Designing a Minibinder for a Pantoea HigA Antidote Protein

A surface that mixes greasy side chains with charged ones poses a problem of placement, since a binder must cover the first kind without stranding the second away from water. The largely helical site on this HigA family addiction module antidote protein from Pantoea was such a surface. The structures and binding outcomes that follow were all predicted by computer, and none was measured.

Target sequence: MAEKLHPHPGLILKCRLRDRHISVLDFGTIIKYCDSTIIEVIEMKRAIPFDLCERLAWYFKDDASFWLKLQINYDLSIVAFETSYPSRHKTDLMTIPLPDRFG

Starting binder sequence: MRRRSSARRREELRRAYEQLLERVARRKRPLREMARRARGSEAFRRRLRRVRGELEREVDRLFREYRRRQ

Computed backbone of the complex, before any changes:
């Protein structure tokens, strides 16, 4: 019935790095990826790029499709969110606790 | 026949990924319009579930293709 709010891939990544005590700068060095792009994704400013999906799936041992599915589910759920909560923008989403299944 | 380079295969998959994201972006506008008119109707929820399912299956197909070519 109600559409669930779905987290942006950047929020999932932010939480995974926090839980592992890894800074974005260190993470960019570890996966050999541009840290400014990682920051843009974490800040929900862009869709997750293909090559970042590959690196994340490799690093976290996820299925390769996991991160793109997160992006799609976020994009579709935000439509329902915008019609239900017209008052503020997406930063309100960052205060919502993550379900354990994303950790 | 010579094997394709991994760079060419990766570029083909990157382009397919970008096309998928563009298709997602194009679907958001009609969904947003329907949500405004329908206000969370059963028709809107069914359309949203159908679109989500279609796109998730396309994602699975894309990455299945990618995995086979490794």
């Amino acid at each position: 019935m109600a559409e669930k709010l779905h987290p942006h891939p950047g929020l999932i990544l932010k939480c995974r790095l926090r839980d592992r005590h890894i800074s974005v700068l260190d993470f960019g060095t570890i996966i050999k990826y541009c840290d400014s792009t990682i920051i843009e994704v974490i800040e929900m400013k862009r869709a997750i790029p293909f090559d970042l999906c590959e690196r994340l799936a490799w690093y976290f041992k996820d299925d390769a499709s996991f991160w793109l599915k997160l992006q799609i589910n976020y994009d579709l759920s935000i439509v329902a969110f915008e019609t239900s909560y017209p008052s503020r923008h997406k930063t309100d989403l960052m205060t919502i606790p993550l379900p354990d299944r994303f950790g | 026949m010579r094997r394709r380079s991994s760079a060419r295969r990766r570029e083909e998959l990157r382009r397919a990924y970008e096309q998928l994201l563009e298709r997602v972006a194009r679907r958001k506008r009609p969904l947003r319009e329907m949500a405004r008119r329908a206000r969370g109707s059963e028709a809107f929820r069914r359309r949203l579930r159908r679109v989500r399912g279609e796109l998730e299956r396309e994602v699975d197909r894309l990455f299945r293709e990618y995995r086979r070519r490794q």

The 70-residue binder laid two helices across the target's nonpolar F50, L68, I72, L76 and V79, which were flanked by its charged E54, D63, K69 and D75. Each round edited the best design so far, called the reference.

Round 1. Y17E, V59Y and D60W were made together, and predicted binding worsened greatly. In the reference, Y17 on helix 1 lay against target F50 and L68, while V59 and D60 on helix 2 met target K69, the latter through a salt bridge. The variant had no reliable pose. A charge on a nonpolar patch, added bulk or the removal of an ion pair could each have been responsible.

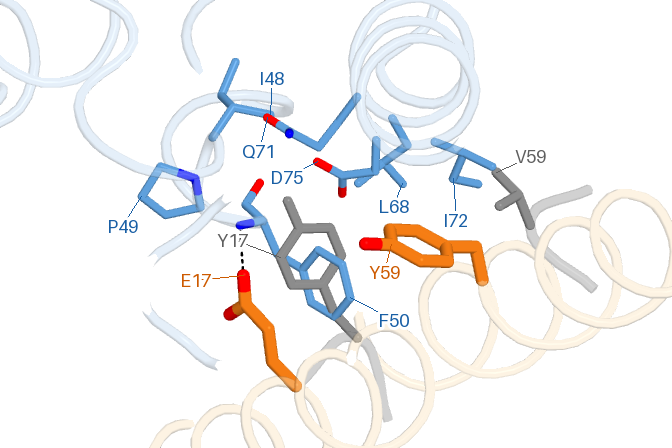
Y17E and V59Y near target I48, F50, L68 and I72, with old side chains gray, new ones orange and target residues blue. The close-ups each come from a single predicted structure, whose polar contacts are dashed; some don't hold up in repeat predictions, and the text doesn't count them.

Round 2. Relative to the reference, Y17F was predicted to bind better. Removing the hydroxyl gave up a hydrogen bond to the backbone of target I48, but the ring kept target F50 and L68 and added P49 and C53. A wholly nonpolar ring apparently settled more fully into this patch. The variant became the reference.

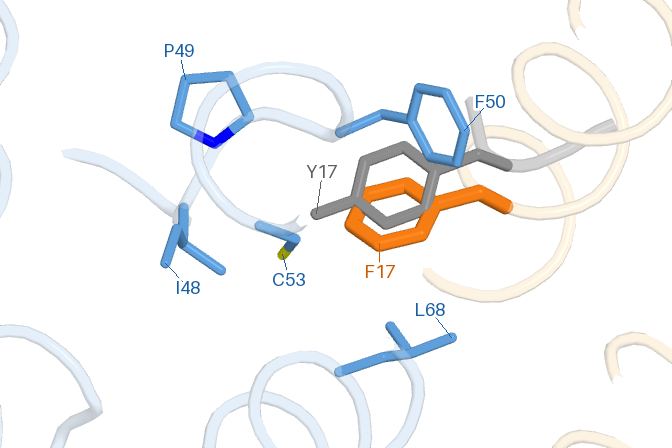
Y17F with target I48, P49, F50, C53 and L68.

Round 3. The binder carrying L48H showed a loss of computed affinity. On helix 2, leucine had touched target E3 and L76. Histidine kept only L76, adding a hydrogen bond to its backbone, and the salt bridge between binder K28 and target D75 disappeared. The new bond may not have repaid the cost of placing a polar ring against a leucine. L48 was retained.

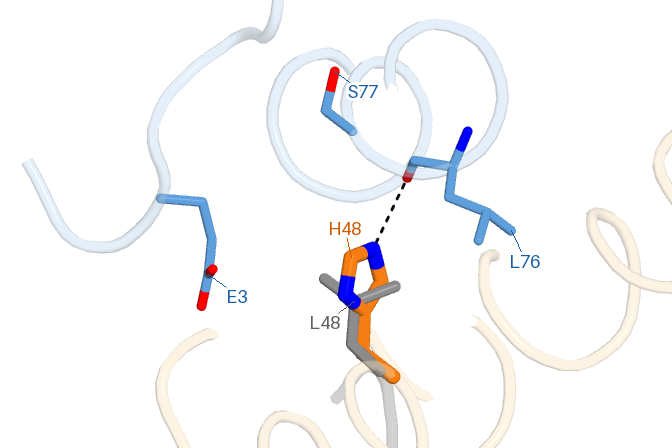
L48H with target E3, L76 and S77.

Round 4. K28E was expected to weaken the complex severely. This helix 1 lysine had rested against target D75 and V79 and formed a salt bridge with the aspartate. With glutamate, no dependable pose emerged, plausibly because two carboxylates would repel one another. The reference stood.

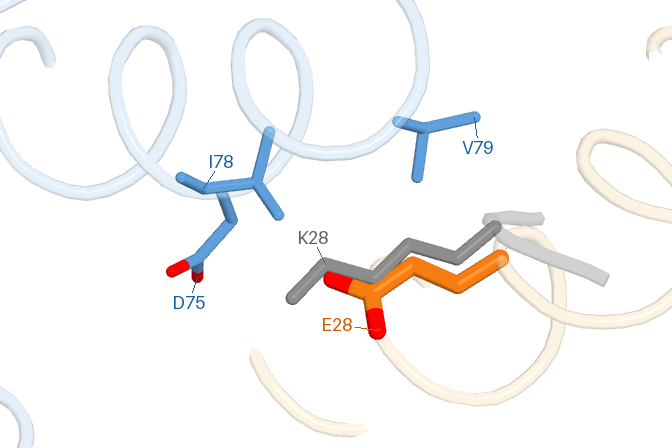
K28E with target D75, I78 and V79.

Round 5. With V24K, D60M and F63E combined, modelled binding fell sharply. Binder V24 had contacted target I72 and D75, D60 had paired with target K69, and F63 had covered target A64, S65 and L68. The variant could not be placed with confidence. Two nonpolar contacts had been given charges and an ion pair had been removed, so no single cause could be assigned, and the edits were discarded.

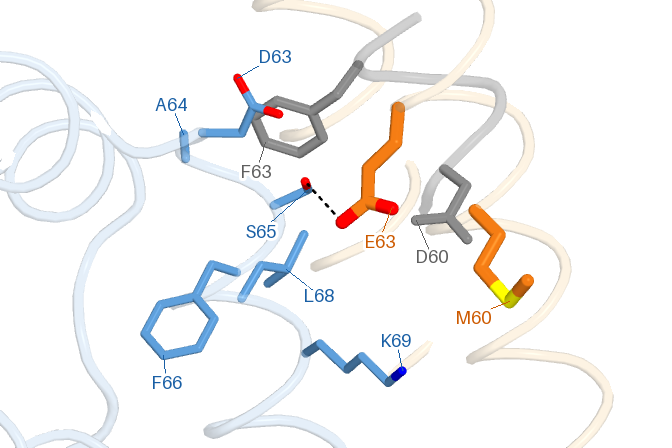
F63E and D60M near target D63, A64, S65, L68 and K69.

Round 6. Against the reference, F44I was predicted to bind worse. The helix 2 phenylalanine had leaned on target A80, whereas isoleucine only grazed target T83. Binder V24 and L48 gained contacts with target L76 and A80, respectively, but F17 lost target P49 and C53, and R10 lost target F50. The smaller, branched side chain may have let the binder shift, loosening its far end. F44 was kept.

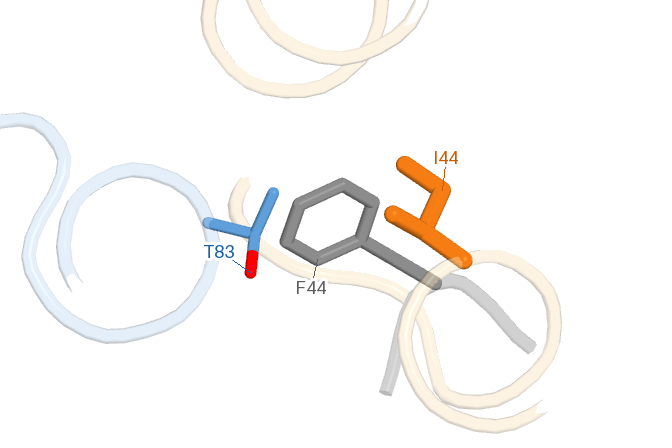
F44I near target T83, with the old binder laid onto the new pose.

Round 7. The R10M binder showed a large drop in predicted affinity. Near the start of helix 1, arginine had both packed against target F50 and formed a salt bridge with target E54. Methionine offered a long hydrocarbon-like chain without the charge, and gave no credible pose. This suggested that the positive charge mattered at this acidic edge of the site, and R10 remained.

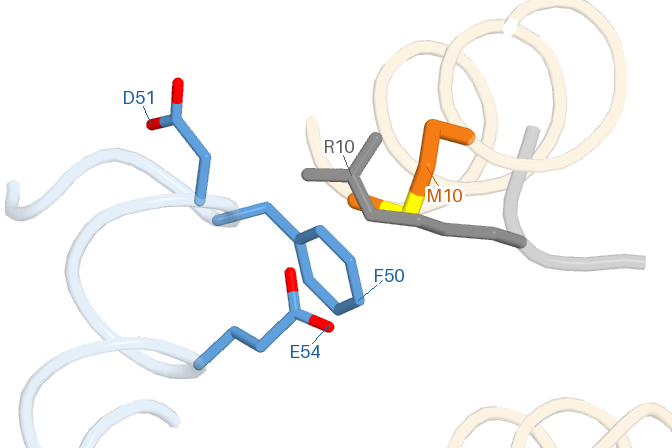
R10M with target F50, D51 and E54.

Round 8. R14F, F44L and R52L together were expected to weaken the complex greatly. Binder R14 had lain against target F50 and F44 against target A80, while R52 had touched target L76 and hydrogen-bonded to target N73. Although all three replacements were hydrophobic, no convincing pose resulted. Losing two positive charges near an acidic surface may have contributed, but the effects could not be separated. None was adopted.

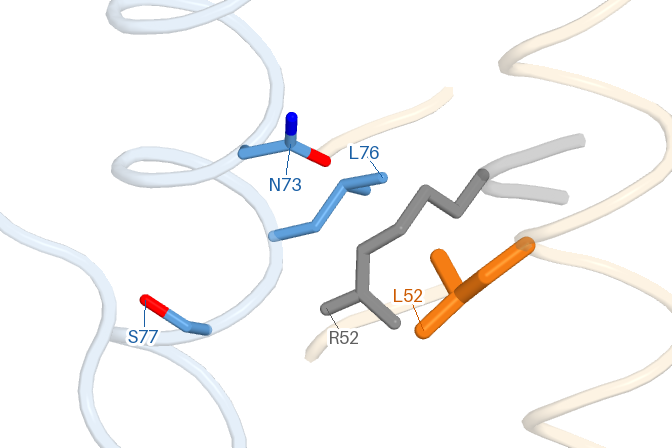
R52L near target N73, L76 and S77, with the variant laid onto the earlier design's pose.

Round 9. The next edit was E56L, and predicted binding improved. The helix 2 glutamate had hydrogen-bonded to target N73; leucine instead packed against target K69 and I72. Covering the isoleucine and the hydrocarbon stem of the lysine seemed worth more than that bond, even though binder L48, V51 and R52 each lost a contact. The variant became the reference.

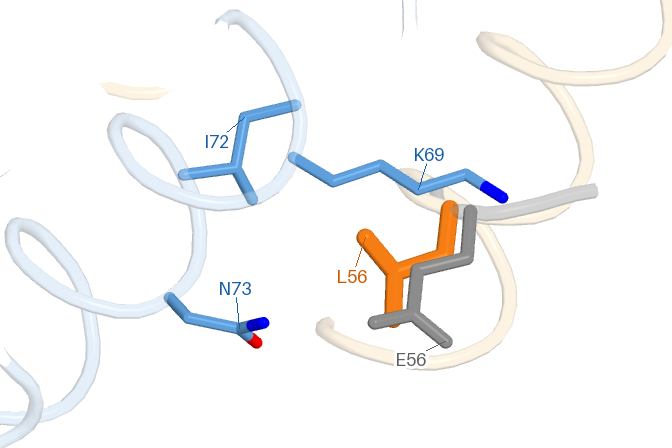
E56L with target K69, I72 and N73.

Round 10. Relative to the reference, the combination of K28R, R39G and V59A was predicted to bind better. R28 still lay against target D75 and V79, though without the salt bridge, and loop position 39 had no lasting target contact before or after. A59 kept target L68 and K69 but released S65, which now hydrogen-bonded to binder D60. The smaller alanine may have allowed a closer approach, although D60 also neared the like-charged target D63 and binder L48 left target L76. No edit could be credited alone, and all three were carried forward.

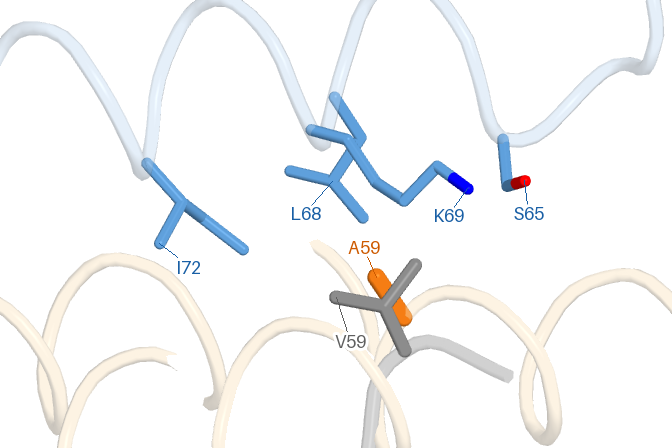
V59A with target S65, L68, K69 and I72.

Round 11. The binder carrying A7E showed essentially no change in computed affinity. Neither side chain at this early helix 1 position made steady contact with the target, so the added charge presumably remained in water. The reference was unchanged.

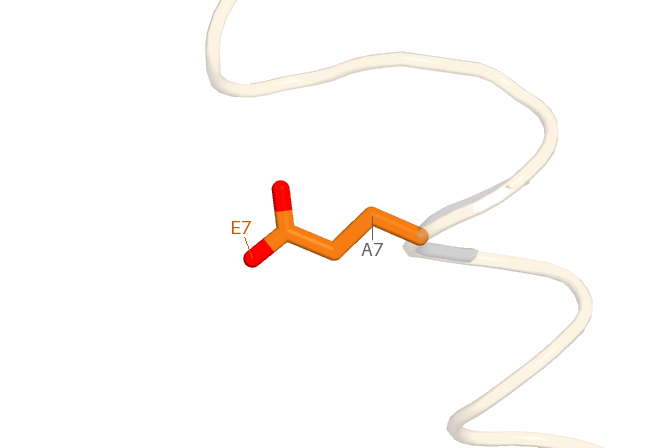
A7E, with no target residue close enough to draw.

Round 12. P30E was expected to leave the complex about as strong as before. Replacing proline can alter a helix, but neither residue engaged the target from this helix 1 position. Elsewhere, binder Y66 gained a hydrogen bond to target E54, while L20 and A35 lost target I72 and T83, respectively, with little net consequence. The edit was not kept.

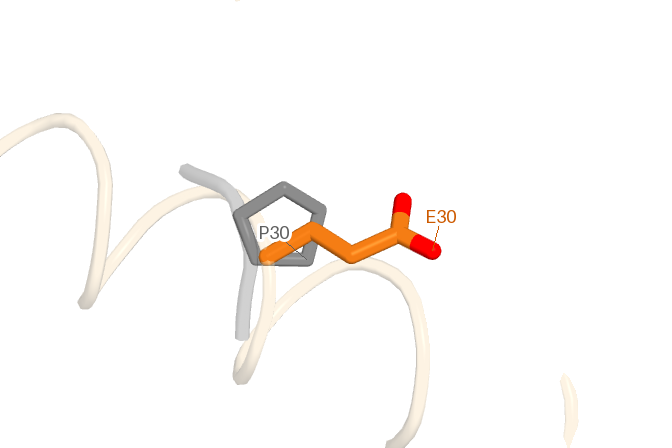
P30E, with no target residue within drawing range.

Round 13. R29E reversed a charge on helix 1, and modelled binding held. Neither residue had a persistent target contact, and the only addition was binder V24 touching target L76. The contrast with K28E, one position away, suggested that charge mattered chiefly where it faced the target. The reference stayed.

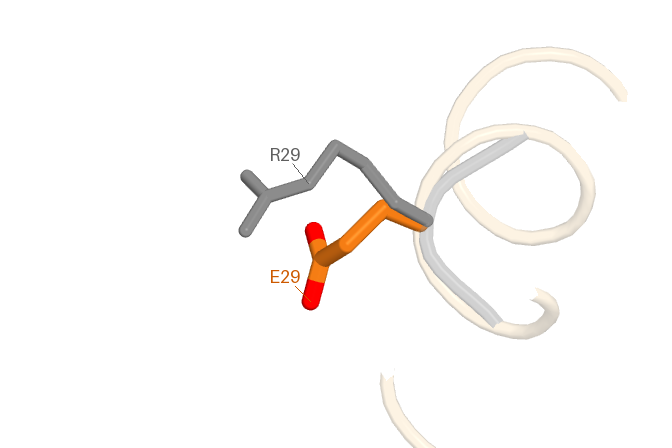
R29E, with no target residue near enough to show.

Round 14. Compared with the reference, the binder with L13I, L31Y and L55F was predicted to bind worse. I13 preserved the contact with target F50. Y31 packed against target V79, where leucine had only brushed target L76 and V79. On helix 2, F55 kept target I72 but lost L76, which binder V24 picked up. The rings may have fitted poorly, but the loss could not be traced to one edit, and all were dropped.

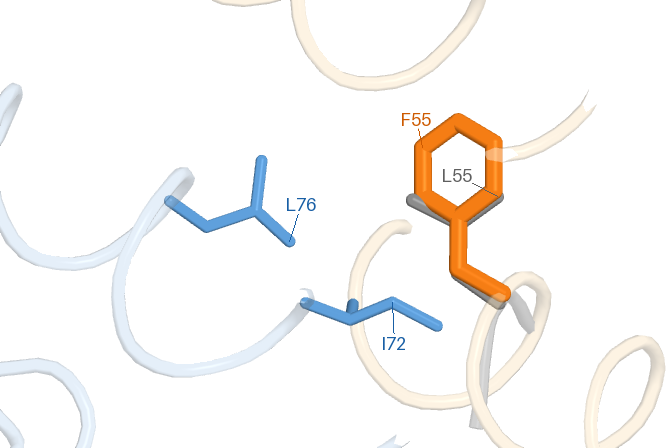
L55F with target I72 and L76.

Round 15. The R52Y binder showed a large loss of predicted affinity. Arginine and tyrosine both packed against target L76 from helix 2, so the contacts did not explain the result. The arginine's charge or flexibility may have mattered, and it was retained.

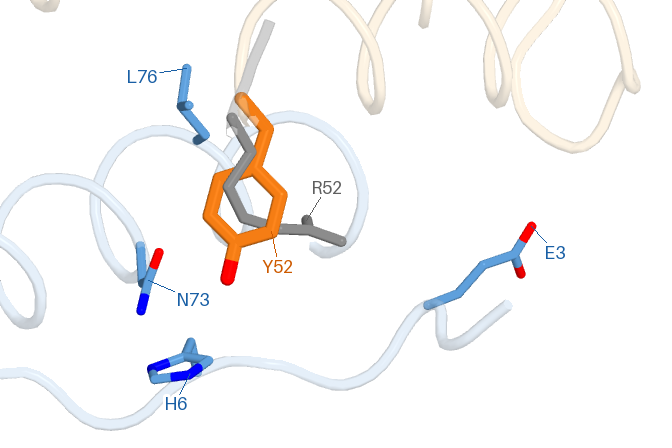
R52Y with target E3, H6, N73 and L76.

Round 16. F17Q was expected to weaken the complex greatly. Phenylalanine had contacted target P49, F50, C53 and L68, of which glutamine kept only F50. Binder R10 also lost its packing against target F50 and a salt bridge to target D51. A flexible polar amide evidently could not fill the patch as either aromatic ring had, and F17 stayed.

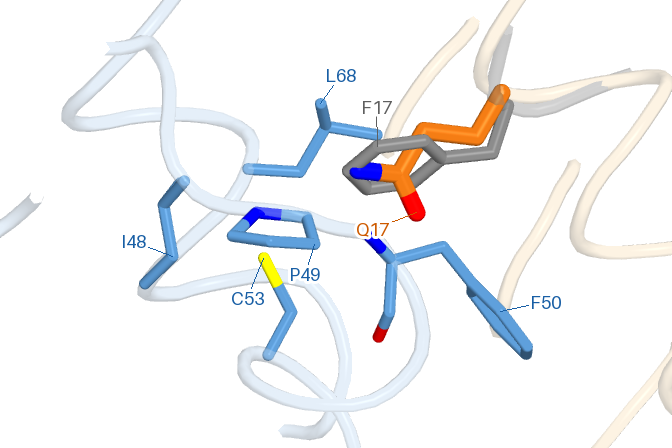
F17Q with target I48, P49, F50, C53 and L68.

Round 17. L31Y was made alone, and predicted binding worsened markedly. Leucine had skimmed target L76 and V79, and tyrosine skimmed only V79. Binder R28 lost contact with target D75, although V24 and L48 gained target L76 and A80, respectively. The ring may have disturbed the neighboring packing. Because the loss exceeded that of round 14, the edits there apparently did not act independently. The reference stood.

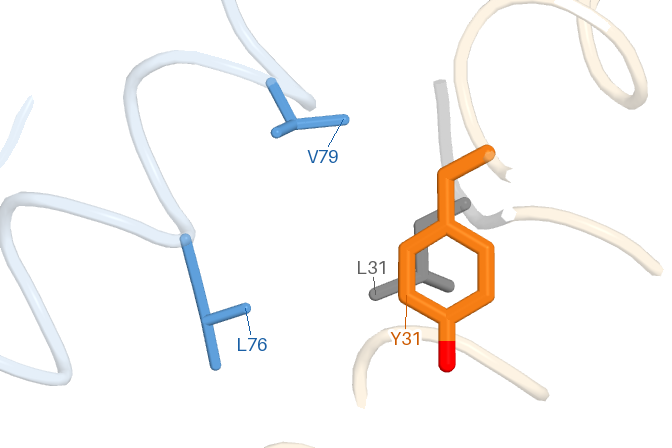
L31Y with target L76 and V79.

Round 18. Relative to the reference, L31M was predicted to bind worse, though by less than L31Y. Methionine also made only glancing contact with target V79, while binder V24 gained target L76. Such small changes did not account for the loss; leucine's shape may have supported the binder's own packing better than either replacement. L31 was kept.

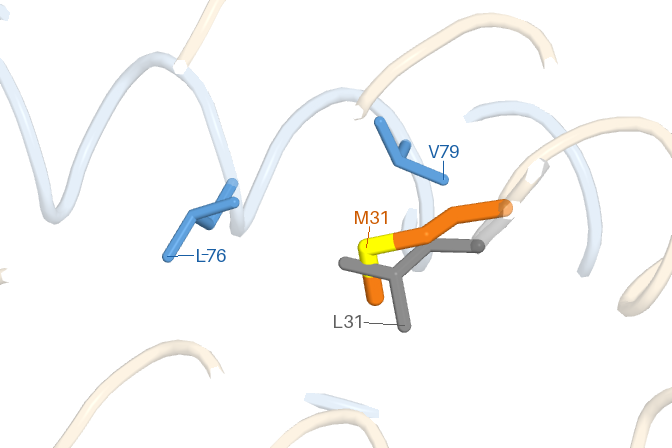
L31M with target L76 and V79.

The best design overall came from round 10 and carried Y17F, K28R, R39G, E56L and V59A. It had a confidently modelled interface and was predicted to bind far better than the starting binder.

Final binder sequence: MRRRSSARRREELRRAFEQLLERVARRRRPLREMARRAGGSEAFRRRLRRVRGELLREADRLFREYRRRQ

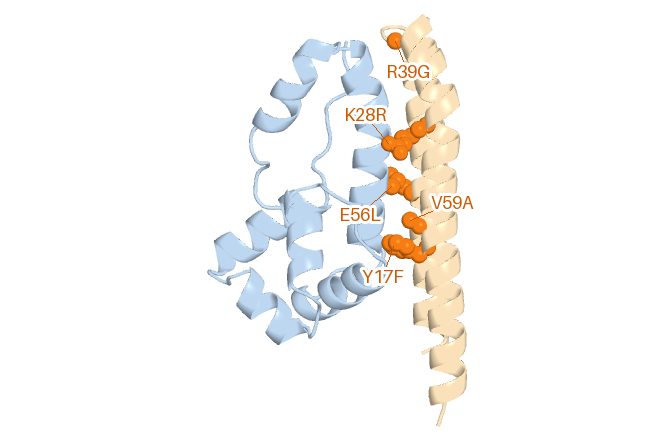
The final complex, with the target pale blue, the binder pale orange and side chains that differ from the start as orange spheres.

For this target, the predictions favored a nonpolar strip with suitable charges at its edges. Binder position 17 preferred phenylalanine against target P49, F50, C53 and L68, and position 56 preferred leucine against target K69 and I72; in both places, packing replaced a hydrogen bond. Binder L13, L20, L21, V24, L55, A59 and F63 filled out the strip, though none was tested alone, and F44 covered target A80.

At the edges, the predictions favored arginine at binder position 10, beside target D51 and E54, arginine or lysine at 28, beside target D75, and arginine at 52. Binder R14 and D60 formed further salt bridges, with target D51 and K69, respectively. The changes to avoid were an acid at 28, methionine at 10, polar side chains at 17 or 48, isoleucine at 44, tyrosine at 52, and tyrosine or methionine in place of L31. Positions 7, 29 and 30, which made no steady target contact, accepted glutamate without predicted gain or loss.